The surface this nanobody covers on large ribosomal subunit protein uL13 is mostly helical, with aromatic and aliphatic side chains set among many charged ones. The structures and binding effects described here are a computer model's guesses, presumably reasonable but not measured.

Target sequence: MRVIDASGAIYGRLSAYVAKRLLEGEEITIVNASKAVITGNKEFIIEKFKERLDIGSVRKGPYYPKTPENILRRSIGDMLPKKITKGKEALARCRVYRNTPPDIEKEKVEKVDGVVTDKVSGIITLGDLSKELGGY

Starting nanobody: QVQLVESGGGLVQAGGSLRLSCAASGSSFILIYMGWYRQAPGKQRELVAAIARKGITDYGDFVKGRFTISRGNAKNTVYLQMNSLSVEDTAVYYCAAIGLRGPFDQVDYWGQGTQVTVSS

Folding the sequences together gives this model.
Amino acid sequence: MRVIDASGAIYGRLSAYVAKRLLEGEEITIVNASKAVITGNKEFIIEKFKERLDIGSVRKGPYYPKTPENILRRSIGDMLPKKITKGKEALARCRVYRNTPPDIEKEKVEKVDGVVTDKVSGIITLGDLSKELGGY
Amino acid sequence: QVQLVESGGGLVQAGGSLRLSCAASGSSFILIYMGWYRQAPGKQRELVAAIARKGITDYGDFVKGRFTISRGNAKNTVYLQMNSLSVEDTAVYYCAAIGLRGPFDQVDYWGQGTQVTVSS
Repeated sequence: MRVIDASGAIYGRLSAYVAKRLLEGEEITIVNASKAVITGNKEFIIEKFKERLDIGSVRKGPYYPKTPENILRRSIGDMLPKKITKGKEALARCRVYRNTPPDIEKEKVEKVDGVVTDKVSGIITLGDLSKELGGY
Repeated sequence: QVQLVESGGGLVQAGGSLRLSCAASGSSFILIYMGWYRQAPGKQRELVAAIARKGITDYGDFVKGRFTISRGNAKNTVYLQMNSLSVEDTAVYYCAAIGLRGPFDQVDYWGQGTQVTVSS
């Protein structure tokens, strides 16, 4: 089992990395999903996620999640071939936490190279996005 | 199925302007988010501009006010007005449609691209 710290990670890039590792058979736990980021204009990002919520309501389909951990897990799942058993089993090997729960083994928490940004502007965390969506 | 067709590319001298157009076909609904990406040889594809259905825009950092994205009256057409072009703007420009499914950063549909070449 690998424990990955999502802090500062661009959530789409992290999702692609994790999805690939899950398809290869890895068991992955992600912590600190609230500190993952989306790059771009904050107003544009918030509006896009609000539109996702509105369209789900109109279509009566599955609603997009509002919480940081579920936003990230949905992003990972959307990159897996959910129609086949391999994809379903891959997603089942993934757990995503908003923060770091006390019962998670802390000795092997790692960050993924190439997905973490050092930008301080033009970003929004999943935590702040979730607050804008009414998720917590 | 959605198909995106770009037009308006070509050769232009530095300091000049071009207007790119993109029309979506095969769609029965207004695309929510459309945008432009570009790819110079040997470089990764990068965001130029995006526009939401309600008109909120996002631009790549390198644009710095030189380019403007807009939607046509039918809202399945987007335009990119490019002013003050420099040689660094030489690239293939791709129209992109971003659906409401999947990861936020993923483009659902790409056009074939239109070449923009800026000569010094």

Numbering runs sequentially along each chain, not by an antibody scheme. At the start, the binder's first two binding loops, CDR1 and CDR2, lie along the target helix bearing Phe44, Glu47, Lys48 and Glu51, while CDR3 reaches across to target Tyr11, Asp78 and Met79. Each trial alters the parent, meaning the best design so far, and substitutions always refer to the binder.

The first trial pairs Ile51Tyr in CDR2 with Ile98Leu in CDR3. These isoleucines only graze target Phe44 and Lys48, respectively. Given both substitutions, the variant is expected to fall short of the parent in binding, and it is dropped. No reliable complex emerges, so contacts cannot explain the loss or assign it to either change.

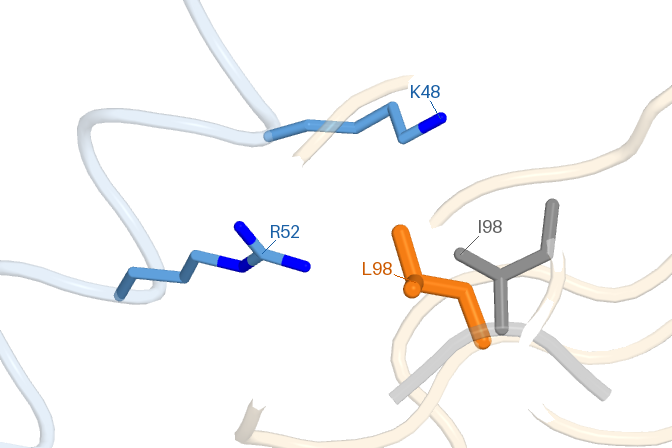
Ile98Leu near target Lys48 and Arg52, with the old side chain in gray, the new one in orange and target residues in blue. Dashes in these pictures mark polar contacts in a single prediction; a bond that most other predictions lack is treated as absent in the text.

Next come Leu100Val and Asp105Ile in CDR3. Leu100 rests against target Lys48, Glu51, Arg52 and Ile55, and its backbone hydrogen-bonds to Arg52 and Tyr64; binder Asp105 has no consistent partner. The variant is predicted to bind worse and is set aside. Its placement is uncertain. Valine may be too short to fill the leucine's space, though the pair cannot be separated.

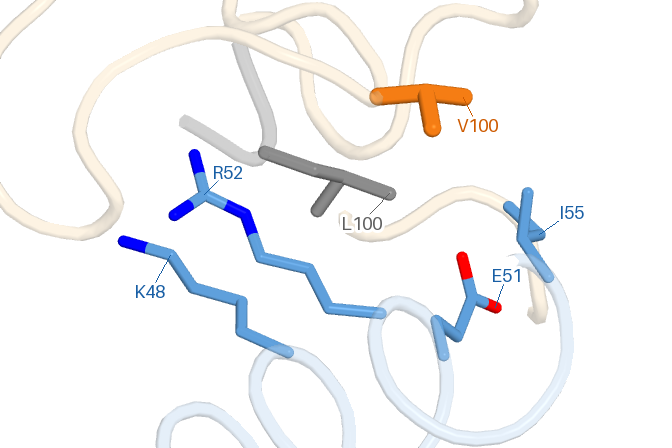
Leu100Val beside target Lys48, Glu51, Arg52 and Ile55.

Ile56Asp changes a CDR2 residue lying against target Glu43, Phe44 and Glu47. By prediction, the mutant should bind less avidly, so the parent stands. There is no dependable structure, but aspartate plausibly gives up nonpolar packing while bringing negative charge close to the glutamates.

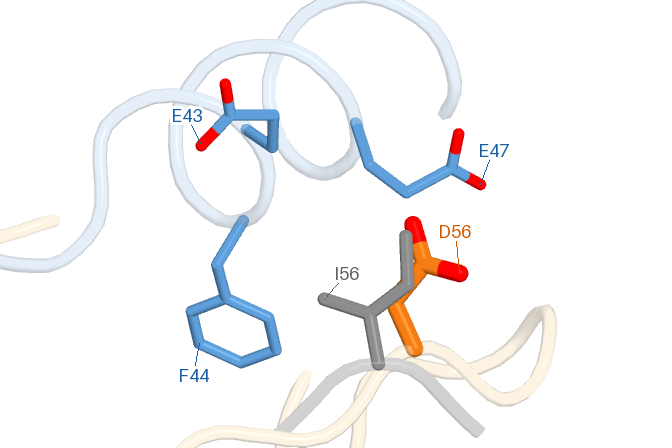
Ile56Asp beside target Glu43, Phe44 and Glu47.

The following trial repeats Ile56Asp and adds Phe104Trp. In CDR3, Phe104 nestles among target Tyr11, Ile38, Phe44, Ile45, Lys48 and Phe49, with its backbone hydrogen-bonded to Tyr11 and Lys48. Predicted affinity is diminished versus the parent, and neither change is kept. The binding geometry is unresolved, and since Ile56Asp loses by itself, this says little about tryptophan.

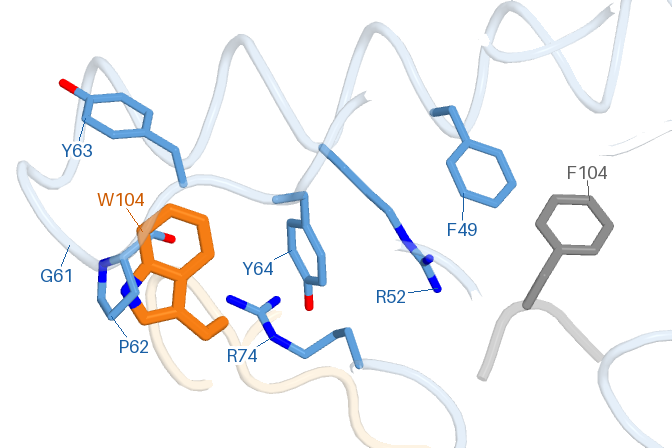
Phe104Trp, with the variant laid onto the parent's pose, near target Phe49, Arg52, Tyr63, Tyr64 and Arg74.

Tyr33Lys replaces a CDR1 tyrosine that leans on target Phe44, Lys48 and Glu51 and hydrogen-bonds to the backbone of Glu47 and Lys48. Given lysine here, the variant is expected to bind less well than the parent, which stays. The model cannot place it with confidence. Losing the ring and putting a positive charge near target Lys48 are both possible costs.

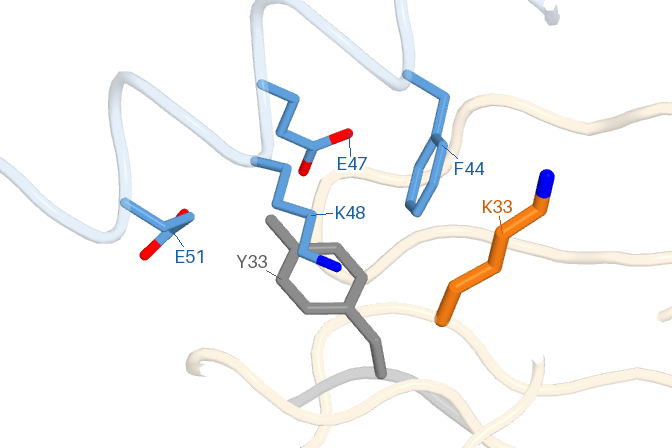
Tyr33Lys beside target Phe44, Glu47, Lys48 and Glu51.

Pro103Leu alters a CDR3 residue that touches target Met79. The variant is predicted to bind better and becomes the parent. Leu103 meets target Asp78 and hydrogen-bonds through its backbone to Arg52, while binder Asp105 settles against target Tyr11. Binder Tyr33 loses its hydrogen bonds, and Leu100 loses its bond to target Arg52. Releasing proline's backbone constraint may let the loop reseat in this parent.

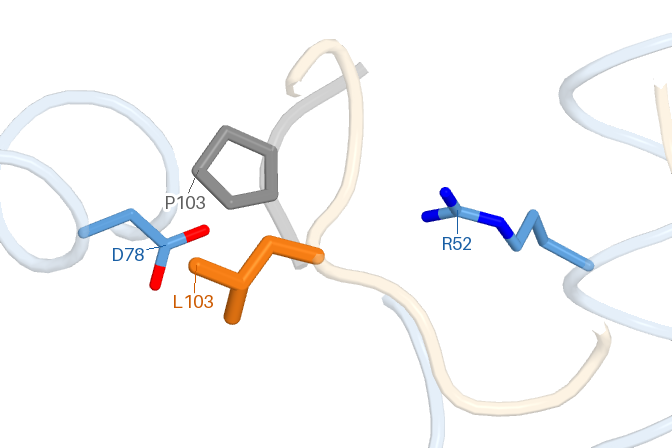
Pro103Leu, with the old binder laid onto the new pose, near target Arg52 and Asp78.

Ile32Leu moves a branch point in a CDR1 side chain that contacts target Ile55. As modelled, the mutant should bind less avidly than the parent, and it is discarded. No trustworthy pose shows why, but with size and polarity nearly unchanged, shape is the likely issue.

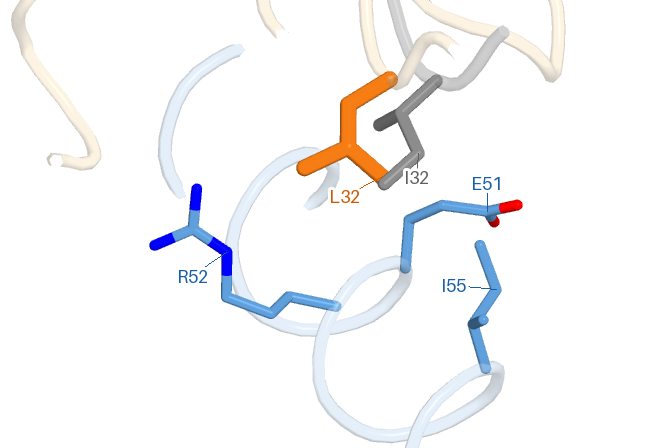
Ile32Leu near target Glu51, Arg52 and Ile55.

Ala52Leu enlarges a CDR2 residue whose methyl group touches target Phe44. Computed affinity improves over the parent, and the substitution is carried forward. Leucine keeps that contact and extends to target Glu47, Lys48 and Glu51, probably filling space along their carbon stems: even charged residues offer nonpolar surface. Binder Ile30 also reaches target Arg59, and the backbones of binder Arg53 and Lys54 bond to target Glu51, although Arg53 gives up its salt bridge there.

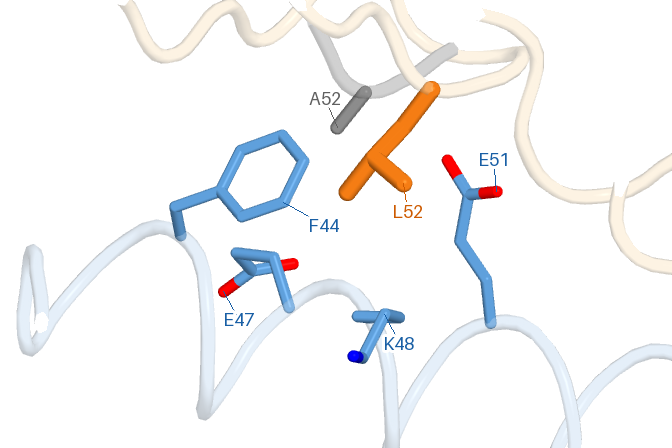
Ala52Leu beside target Phe44, Glu47, Lys48 and Glu51.

Leu52Met then replaces that leucine, which spans target Phe44, Glu47, Lys48 and Glu51. Given methionine, the variant is expected to fall far short of the parent in binding, so leucine stays. No convincing bound arrangement is found. A flexible, unbranched chain may fit this space poorly despite being hydrophobic.

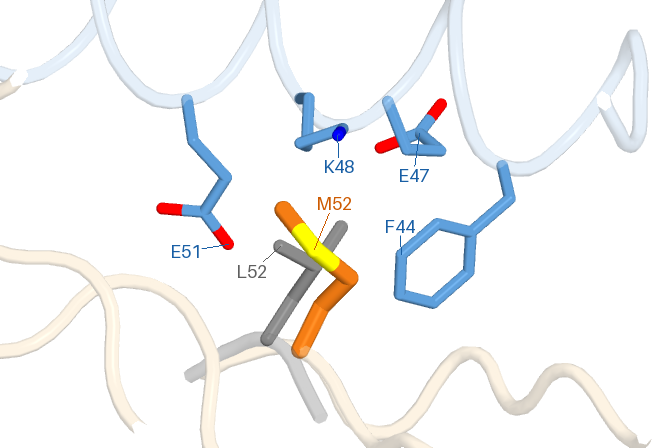
Leu52Met beside target Phe44, Glu47, Lys48 and Glu51.

Phe104Leu returns to CDR3. In the current parent, the ring has shifted to target Phe49, Tyr64, Pro65, Ile71 and Arg74, and its backbone bonds to target Asp78. The variant is predicted to bind better and takes over as parent. Leu104 tucks against target Lys48, Phe49 and Arg52 with a backbone hydrogen bond to Lys48, while binder Leu103 gains packing and a backbone bond with target Tyr11. The smaller side chain seems to let the loop sit more snugly against the helix.

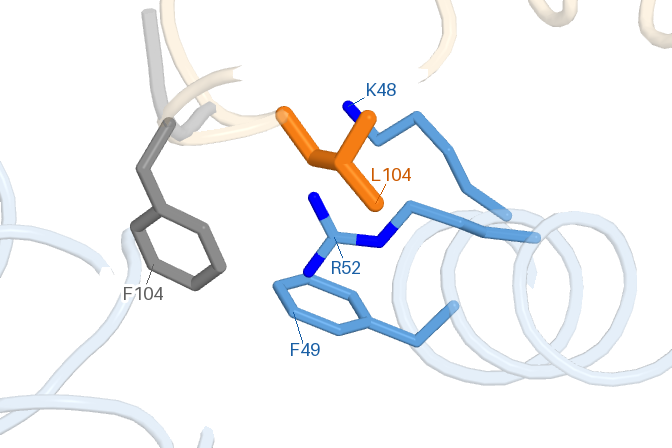
Phe104Leu, with the old binder laid onto the new pose, near target Lys48, Phe49 and Arg52.

Asp58Glu and Leu104Trp arrive together. Asp58, in CDR2, touches target Asn41 and Phe44, and Leu104 sits against target Lys48, Phe49 and Arg52. By prediction, this mutant should bind far less avidly than the parent, and it is dropped. Glu58 keeps only target Phe44, while Trp104 adds target Tyr11 and Tyr64. However, binder Leu103 loses its hold on Tyr11, and binder Ala50 leaves Phe44. The bulky ring may displace its neighbor, but either substitution could be responsible.

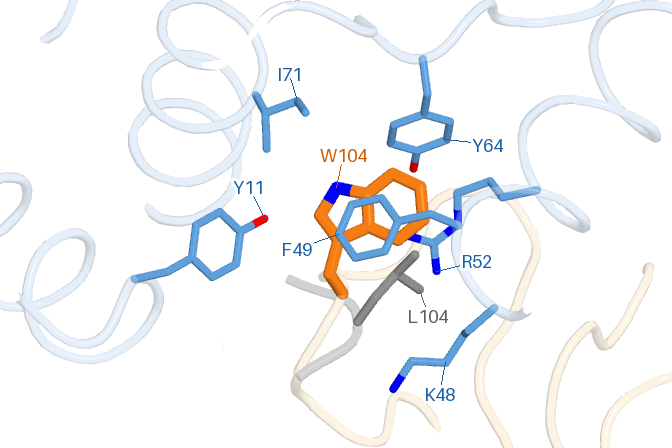
Leu104Trp among target Tyr11, Lys48, Phe49, Arg52, Tyr64 and Ile71.

Another trial combines Lys54Arg with the reversion Leu103Pro. Lys54, in CDR2, forms a salt bridge with target Asp54, and both touches and backbone-bonds to target Glu51. Leu103 covers target Tyr11, Gly12, Ser75 and Met79, with a backbone bond to Tyr11. Predicted affinity is greatly improved over the parent, and both changes are kept. Arg54 preserves the lysine's contacts and adds packing against target Asp54; Pro103 covers the same patch as leucine, without the hydrogen bond. Binder Arg101 and Gln106 gain packing against target Asp78 and Gly12, respectively. Although leucine won earlier, proline may suit the loop now that Leu104 is present, or arginine may supply the gain. Neither is isolated.

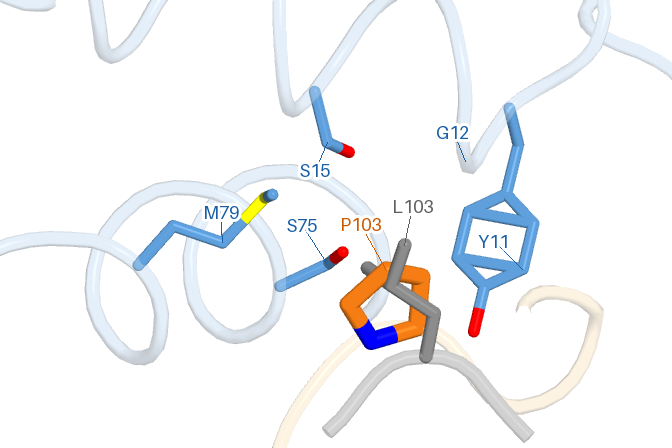
Leu103Pro near target Tyr11, Gly12, Ser15, Ser75 and Met79.

Arg53Lys in CDR2 comes with Asp105Asn in CDR3. Arg53 bonds through its backbone to target Glu51, while Asp105 rests on target Tyr11 and hydrogen-bonds to the backbone of target Gly12. Given this pair, the variant is expected to trail far behind the parent in binding and is not retained. Lys53 keeps its bond and touches target Ile55; Asn105 stays on Tyr11 but bonds to target Ser75 instead. Binder Arg101 loses its salt bridge to target Asp78, though binder Arg54 gains one to target Glu47. A disturbed CDR3 could explain the loss, without settling which change causes it.

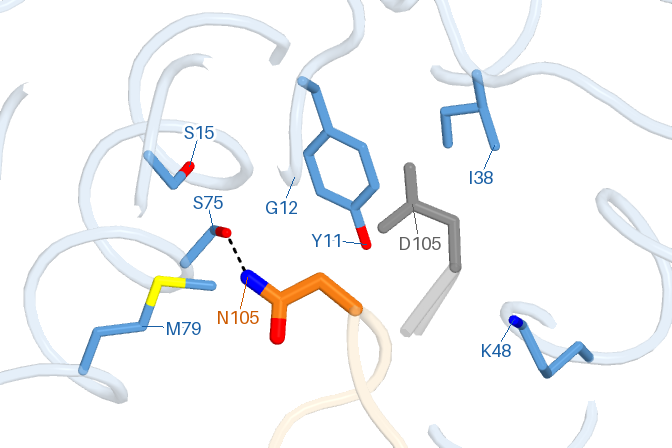
Asp105Asn near target Tyr11, Gly12, Ser15, Ser75 and Met79.

Leu52Ala trims the side chain lying across target Phe44, Glu47, Lys48 and Glu51. The variant is predicted to bind far worse, and leucine is retained. Alanine reaches only Phe44, and binder Arg54 and Arg101 lose packing against target Asp54 and Asp78. This reversal supports the idea that filling the space along the helix matters.

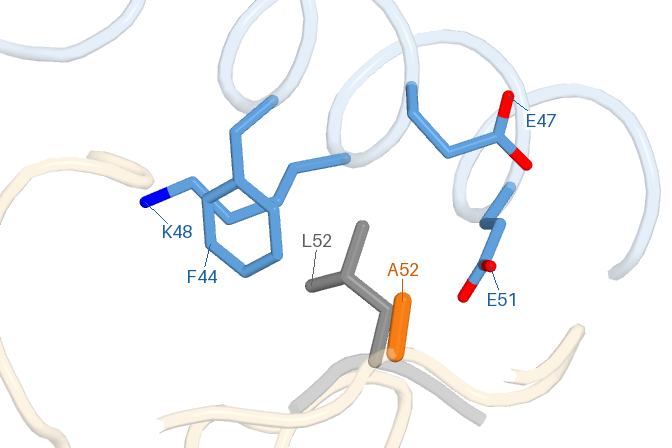
Leu52Ala beside target Phe44, Glu47, Lys48 and Glu51.

Ile32Asn puts a polar amide in CDR1, where isoleucine now rests on target Arg52. As modelled, the mutant should bind far less avidly, so the parent stands. Asn32 trades that packing for a hydrogen bond to target Glu51, probably a poor exchange because water already offers both partners such bonds.

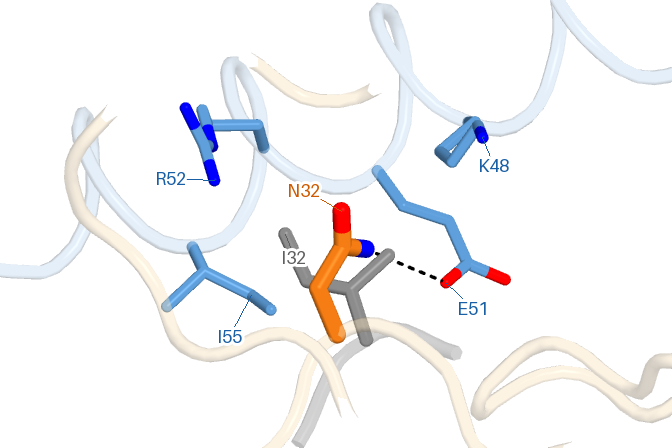
Ile32Asn near target Lys48, Glu51, Arg52 and Ile55.

The best design overall carries Ala52Leu, Lys54Arg and Phe104Leu, with proline restored at 103. Its interface is confidently modelled, and it is predicted to bind far better than the starting nanobody.

Final sequence: QVQLVESGGGLVQAGGSLRLSCAASGSSFILIYMGWYRQAPGKQRELVAAILRRGITDYGDFVKGRFTISRGNAKNTVYLQMNSLSVEDTAVYYCAAIGLRGPLDQVDYWGQGTQVTVSS

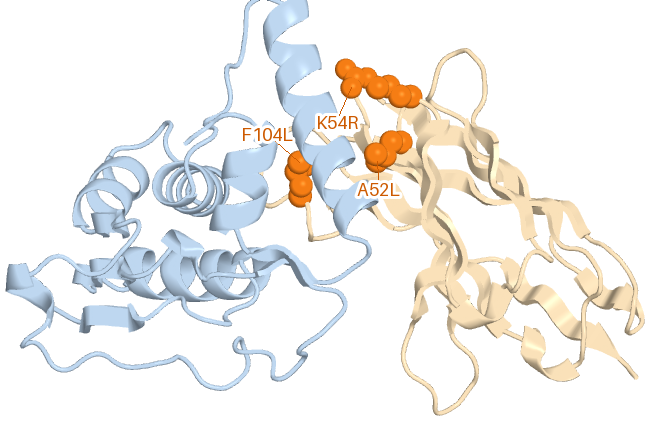
The final complex, with the target in pale blue, the binder in pale orange and the side chains that differ from the start as orange spheres.

Against this target, the predictions favor closely fitted nonpolar side chains along the helix running from Phe44 to Ile55. On the binder, that means leucine at 52 over alanine or methionine, leucine at 104 over phenylalanine, and keeping Ile32, Tyr33 and Ile56. With less certainty, because the evidence comes from paired changes, they favor Arg54 facing target Asp54, and a CDR3 with Leu100, Pro103 and Asp105. That loop covers target Tyr11 and offers backbone hydrogen bonds to target Lys48, Arg52 and Asp78. The predictions discourage charged or polar replacements at the packing positions, give no support to tryptophan at 104, and warn against treating hydrophobic side chains of similar size as interchangeable.